# Mutating a minibinder against a Pseudomonas DUF4123 protein

The target, a DUF4123 domain-containing protein from Pseudomonas (possibly one domain of it): MTSNAITPQQWLAKTPLRPGEHLYAVISSTSTAQPLAAWRQHESQPAVPLWANTPYADWLPVMPWLLSLTGTEAFLNWAAHTDAQDWGWLAISSAPPELIAEHLRGLTQVFTAPDDAVFFRFWDGRYFLTVLQQLGETTSDILPVFDRFWVNGQPVVVGQGANRPAQAFPWWQVPEDLLCALVEQDSSSVIDNLMCLLKETAPLLYNATAESVLRQKVESYLATTGSALNFDHARFTAYLQQEIGQ

The starting design, a 72-residue minibinder and the first running best: SLERVLERVPRSNIVRVGYVFGEDIIEGLEGELIDEEPNKWEAYRLPGGYVLYAILHRGKLTYYLIPEELVN

The starting site combines aromatic and polar surfaces. Binder Ile25, Leu29, Leu46, Tyr50 and Leu65 gather around target Trp59, while the binder loop from Val15 to Val17 lies along the target strand from Asp116 to Phe119. The binder's second helix also reaches target Thr30, Arg121 and Val183. All structures and outcomes here are computed, and none is confirmed by experiment. Every mutation is in the binder.

1. Suppose someone changes Arg11 to His and Leu29 to Val. Is that an upgrade for binding? No, a predicted downgrade. Arg11's salt bridge with target Asp116 gives way to a histidine hydrogen bond to the backbone of target Asp115, and binder Arg16 loses its backbone bond to target Phe119. Val29 still meets target Trp59 and Val62. This candidate cannot separate the two mutations.

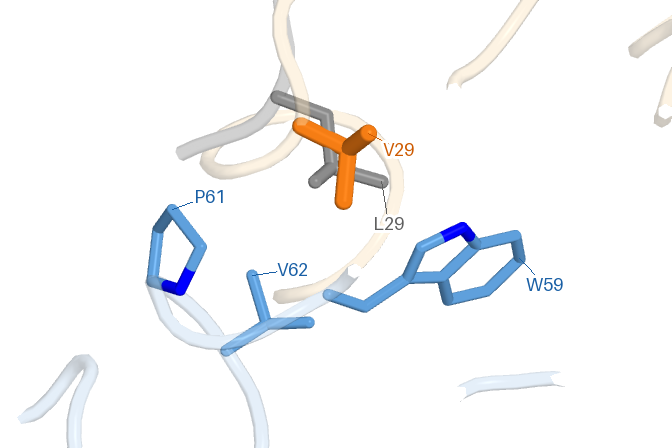
Leu29 to Val beside target Trp59, Pro61 and Val62, with the old side chain gray, the new one orange and target residues blue. In every panel, a dashed line is a polar contact in that particular model; only those that persist from model to model count as bonds in the text.

2. Would Leu29 to Val alone bind more weakly than the running best, or more strongly? More weakly, by prediction. Valine keeps leucine's partners, target Trp59 and Val62, but the binder shifts. The shorter, branched side chain may fill this hydrophobic patch less well, and it generally suits a helix less.

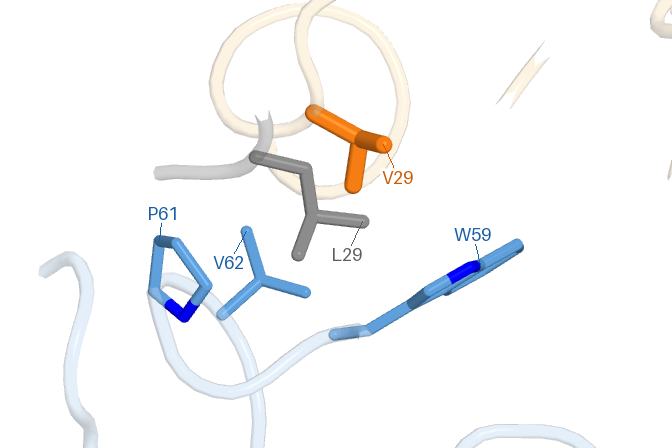
Leu29 to Val beside target Trp59, Pro61 and Val62.

3. How should a candidate with Gly22 to Asp and Pro47 to Leu rank against the running best? Below it in predicted binding. Position 22 still grazes target Arg121, and the backbone at position 47 still hydrogen-bonds to target Trp59. The contacts do not explain the loss.

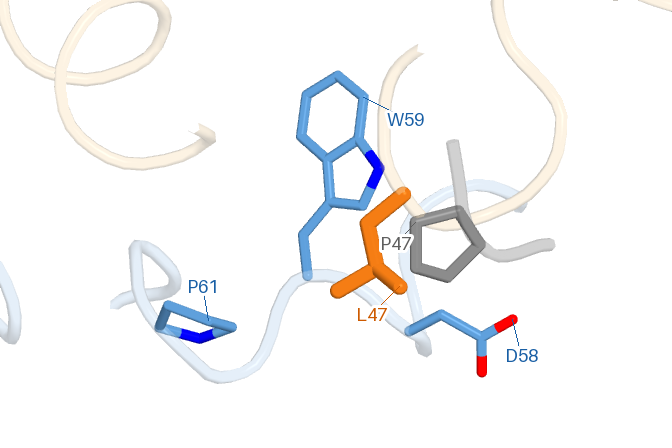
Pro47 to Leu near target Asp58, Trp59 and Pro61.

4. Is a candidate with Glu23 to Met and Gly48 to Ser worth synthesizing for tighter binding? No, it is expected to bind worse. Ser48 gains a hydrogen bond to target Asp58, while Met23 gives up a faint contact with target Asn193. Perhaps the loop needs glycine's backbone freedom, but either mutation could be responsible.

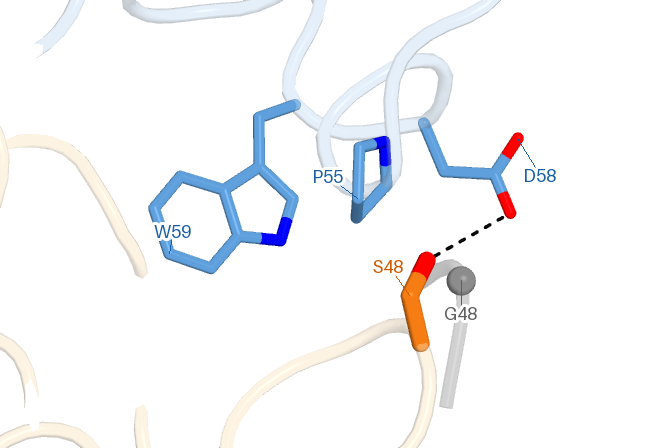
Gly48 to Ser near target Pro55, Asp58 and Trp59.

5. Would changing Arg58 to Met be an upgrade for binding? No, the prediction is more of a wash. This loop arginine only brushes target Leu197, and methionine finds no lasting partner, so there seems little to lose. The starting design remains the running best.

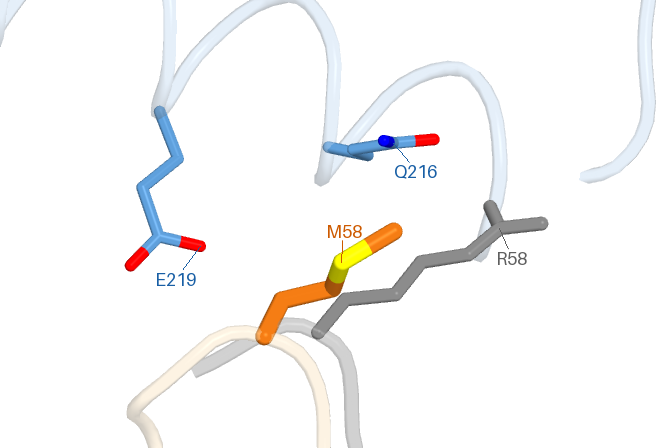
Arg58 to Met near target Gln216 and Glu219, with the old binder overlaid on the new pose.

6. Would a candidate with Val20 to Pro and Asp24 to Leu bind more weakly or more strongly? Far more strongly, as modelled. In the second helix, Val20's packing against target Val183 becomes light proline contact with target Thr112, Tyr127, Leu179 and Leu182. Leu24 gives up aspartate's hydrogen bond to target Thr30 and salt bridge with target Arg121. Elsewhere, binder Phe21, Ile25 and Leu29 gain packing against target Val110, Trp51 and Pro61, respectively. Better hydrophobic seating of the helix may outweigh the lost polar bonds, though neither mutation can take the credit alone. Both enter the running best.

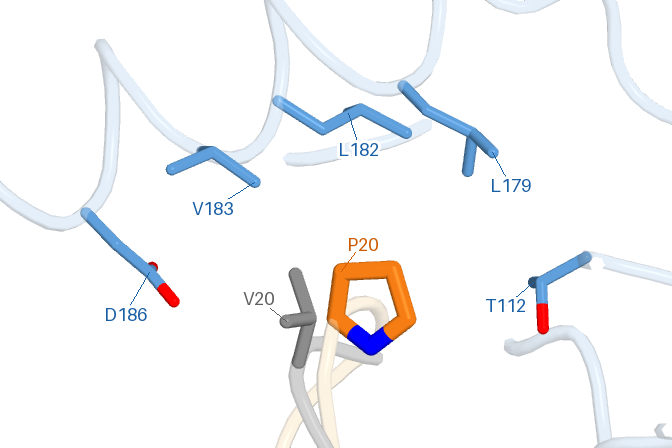
Val20 to Pro among target Thr112, Leu179, Leu182 and Val183.

7. Where does a candidate with Arg16 to Val and Arg58 to Tyr rank against the running best? Below it in computed binding. Val16 keeps the backbone bonds to target Ala117 and Phe119 but loses the salt bridge with target Asp116 and the hydrogen bond to target Thr112. Tyr58 settles against target Asn230. The lost polar bonds are a plausible cause, though the mutations are not separated.

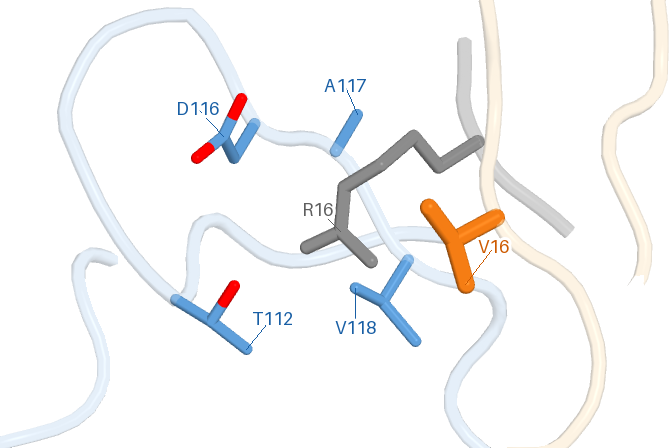
Arg16 to Val beside target Thr112, Asp116, Ala117 and Val118.

8. Is a candidate with Val15 to Pro and Leu29 to Phe worth making for tighter binding? No, predicted binding is far worse. Pro15 keeps target Gln109 but loses target Val118 and Phe119, while Phe29 retains leucine's partners. The binder moves, losing its Arg11 salt bridge and its packing against target Val110 and Trp51. Proline may distort the strand-pairing loop, the larger ring may crowd its patch, or both.

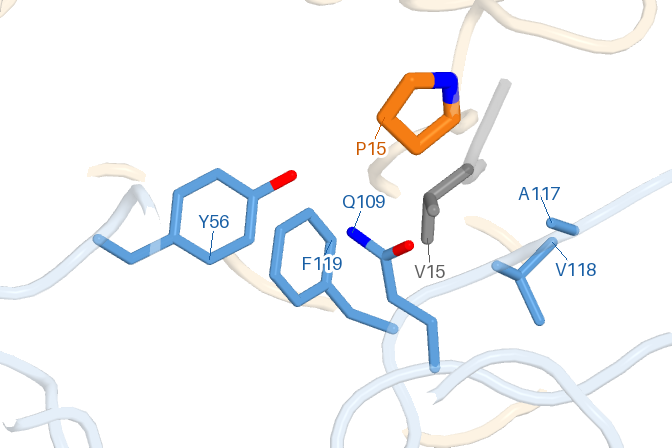
Val15 to Pro near target Gln109, Val118 and Phe119.

9. Suppose someone changes Tyr50 to Phe. Is that an upgrade? No, modelled binding is about the same. The ring still rests against target Tyr56 and Trp59 and adds target Pro55, while binder Ile25 loses target Trp51. The hydroxyl appears dispensable on this aromatic surface, but Tyr50 stays.

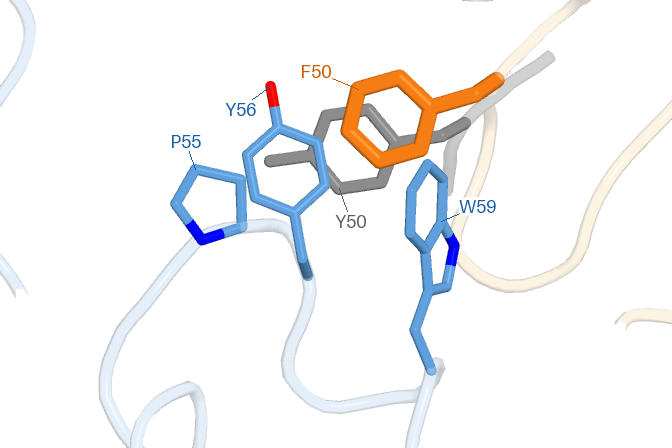
Tyr50 to Phe beside target Pro55, Tyr56 and Trp59.

10. Would Lys60 to Val make binding weaker or stronger? Probably neither, as the predictions are roughly equal. This strand position trades packing against target Leu229 for packing against target Asn193. Lysine has no salt bridge to lose here, which may explain the tolerance.

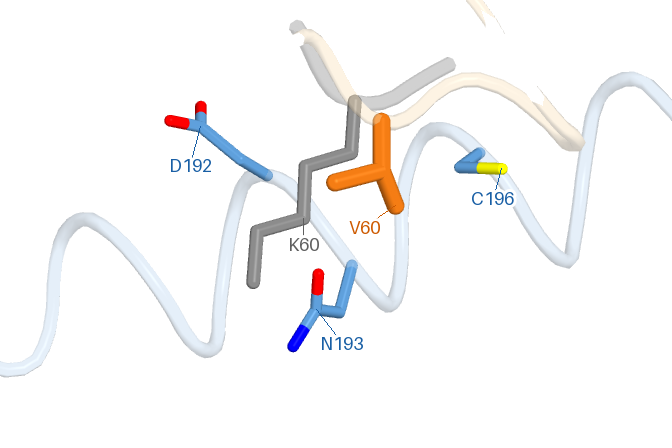
Lys60 to Val near target Asp192, Asn193 and Cys196, with the old binder overlaid on the new pose.

11. How should Gly59 to Phe rank against the running best? Level with it in predicted binding. The loop glycine hardly reaches target Leu229, whereas phenylalanine nestles among target Val190, Leu194, Ala228 and Phe231 and makes a backbone hydrogen bond to target Asn193. The contacts do not explain why this brings no gain.

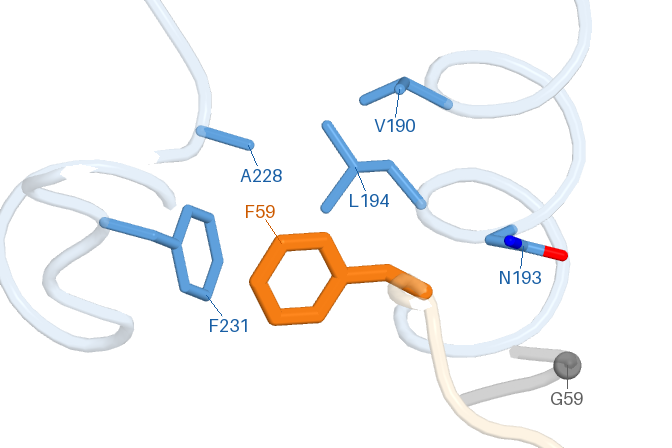
Gly59 to Phe among target Val190, Asn193, Leu194, Ala228 and Phe231, with the old binder overlaid on the new pose.

12. Is Tyr19 to Ile worth synthesizing for tighter binding? No, it is predicted to bind worse. The loop tyrosine leans on target Val183, while isoleucine only skims target Val118 and Asp186. In this pose, the shorter side chain may lack the reach to replace that packing.

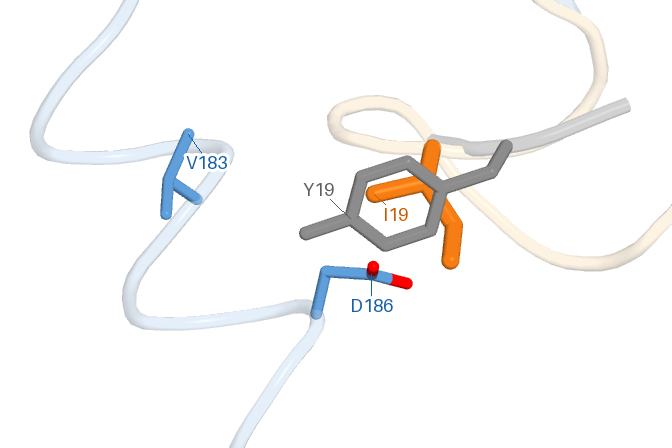
Tyr19 to Ile near target Val183 and Asp186.

13. Would changing Gly59 to Val be an upgrade for binding? No, it computes as a wash. Valine replaces a marginal contact with target Leu229 by packing against target Val190 and Leu222. As with phenylalanine, extra hydrophobic contact from this loop brings no evident benefit, and glycine stays.

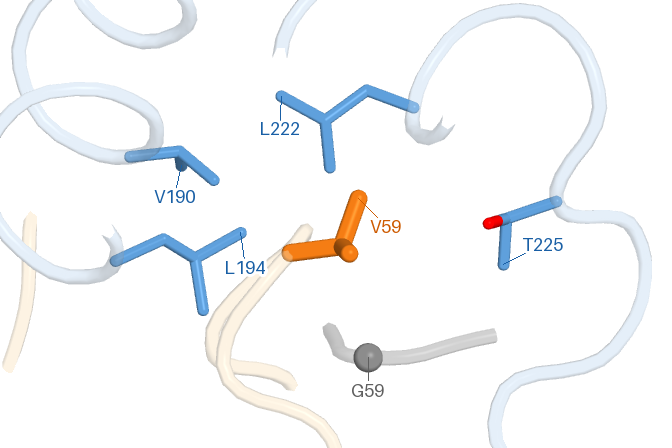
Gly59 to Val near target Val190, Leu194 and Leu222, with the old binder overlaid on the new pose.

14. Would Arg16 to Lys weaken binding or strengthen it? Weaken it, according to the prediction. Lysine preserves the salt bridge with target Asp116, the backbone bonds and the packing against target Val118, but loses the hydrogen bond to target Thr112. Valine lacks that bond too, suggesting that charge is not enough and that arginine's broad guanidinium group matters because it serves both polar partners.

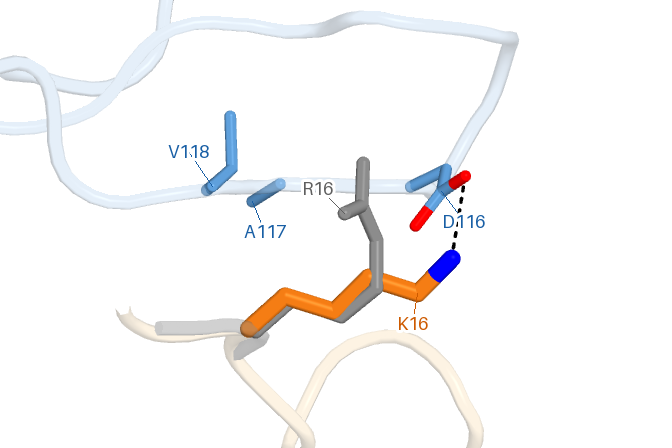
Arg16 to Lys beside target Asp116, Ala117 and Val118, with the old binder overlaid on the new pose.

15. How should Gly22 to Ala rank against the running best? Above it in predicted binding. Glycine's backbone bond to target Tyr127 disappears, and alanine has no stable target contact. The binder repositions, and its Tyr19 now lies against target Asn193 and Leu197, hydrogen-bonding to the former's backbone. Binder Arg11 loses its salt bridge, and binder Phe21 leaves target Val110 and Val118. The benefit seems indirect, perhaps because alanine steadies the second helix. Ala22 joins the running best.

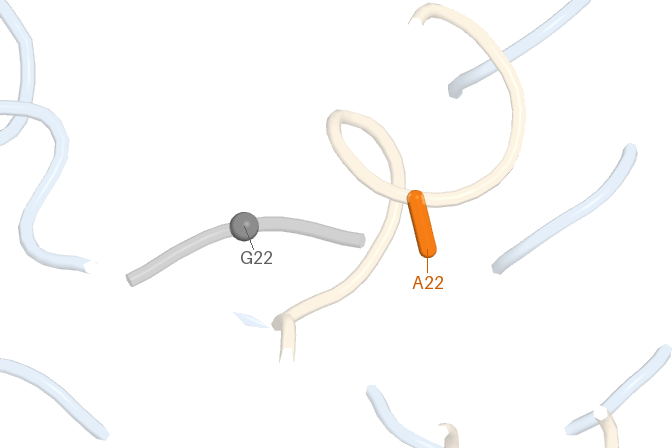
Gly22 to Ala, with the old binder overlaid on the new pose and no target residue near enough to draw.

16. Is a candidate with Arg11 to Met and Leu29 to Phe worth making for tighter binding? No, it is expected to bind worse. Position 11 still grazes target Asp115, and position 29 still meets target Trp59, Pro61 and Val62. Binder Pro20 and Phe21 find new partners, but Pro20 leaves target Cys196, and binder Tyr19 loses its hydrogen bond and its contact with target Leu197. Both candidates carrying Phe29 fare poorly, which hints at excess bulk without isolating it.

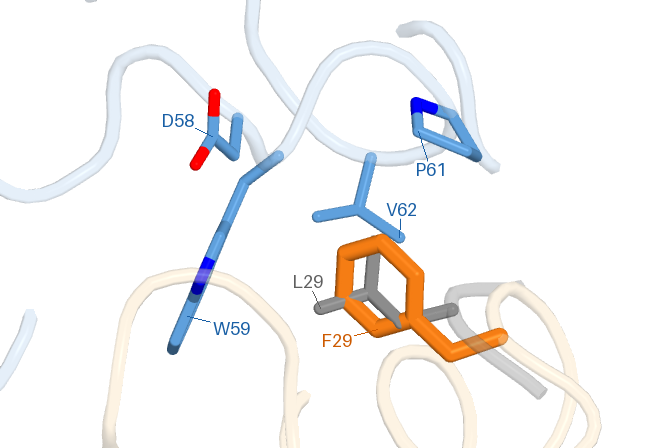
Leu29 to Phe beside target Trp59, Pro61 and Val62, with the old binder overlaid on the new pose.

17. Suppose someone changes Tyr19 to His and Glu42 to Arg. Is that an upgrade? No, predicted binding hardly changes. His19 meets target Asp192 in place of Asn193 and Leu197, and Arg42 leaves target Leu229 and Asn230 for a faint contact with target Glu200. The binder shifts and its Arg11 regains the salt bridge with target Asp116, possibly offsetting the losses. Neither mutation is kept.

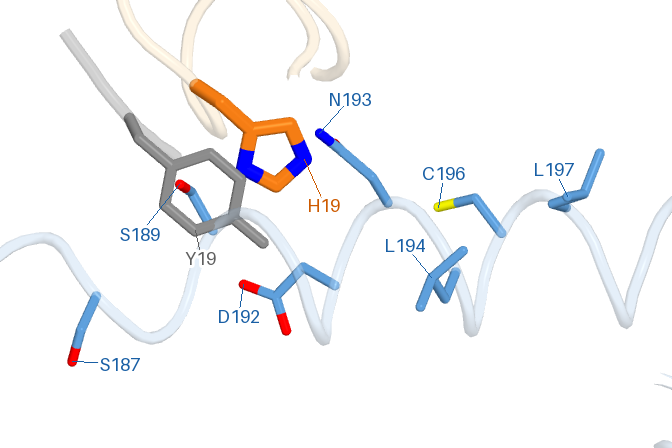
Tyr19 to His near target Asp192, Asn193 and Leu197.

18. Would Tyr19 to Lys bind more weakly than the running best, or more strongly? Probably neither, as the two are modelled about equal. Lysine drops tyrosine's contacts with target Asn193 and Leu197 and holds no others. The pose adjusts, and binder Phe21 gains target Phe119. Given the earlier loss with isoleucine, tyrosine's value may depend on the pose and on what replaces it. Tyr19 stays.

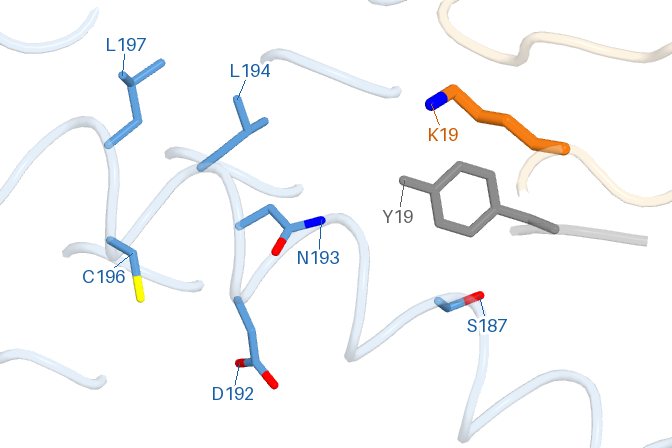
Tyr19 to Lys near target Asp192, Asn193, Cys196 and Leu197.

The overall best is candidate 15, which carries Val20 to Pro, Gly22 to Ala and Asp24 to Leu. It is predicted to bind far better than the start, with a confidently modelled interface.

Its sequence: SLERVLERVPRSNIVRVGYPFAELIIEGLEGELIDEEPNKWEAYRLPGGYVLYAILHRGKLTYYLIPEELVN

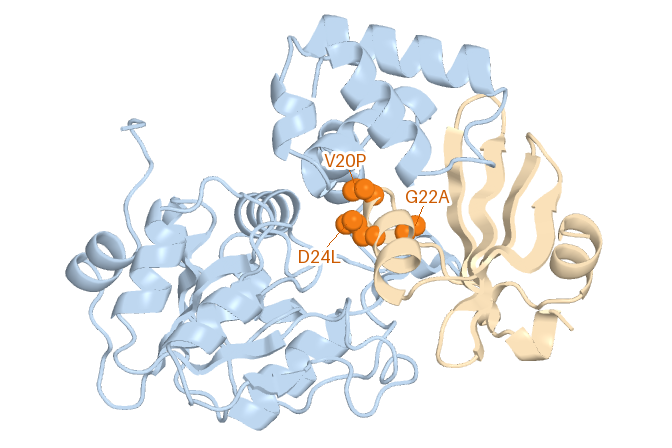
The final complex, with the target pale blue, the binder pale orange and the side chains that differ from the start as orange spheres.

The predictions favor a binder that covers target Trp59 and its neighbors with hydrophobic side chains: Ile25, Leu29, Leu46, Leu65 and an aromatic ring at position 50. They also favor a loop paired with the target strand, where binder Val15 and Val17 lie against target Phe119 and binder Arg16 reaches both Thr112 and Asp116 on the target. In the binder's second helix, they prefer Pro20 and Leu24 together, plus Ala22, with Phe21 resting against target Trp51, Arg121 and Trp123.

They argue against shortening binder Leu29 to Val or replacing Arg16, even with lysine, and against Ile19, at least in the earlier pose. Binder Pro15 and Phe29 are suspect, though seen only in paired mutations, as are Asp22 with Leu47 and Met23 with Ser48. Single mutations at binder positions 58 to 60 leave predicted binding about the same, even when they add contacts.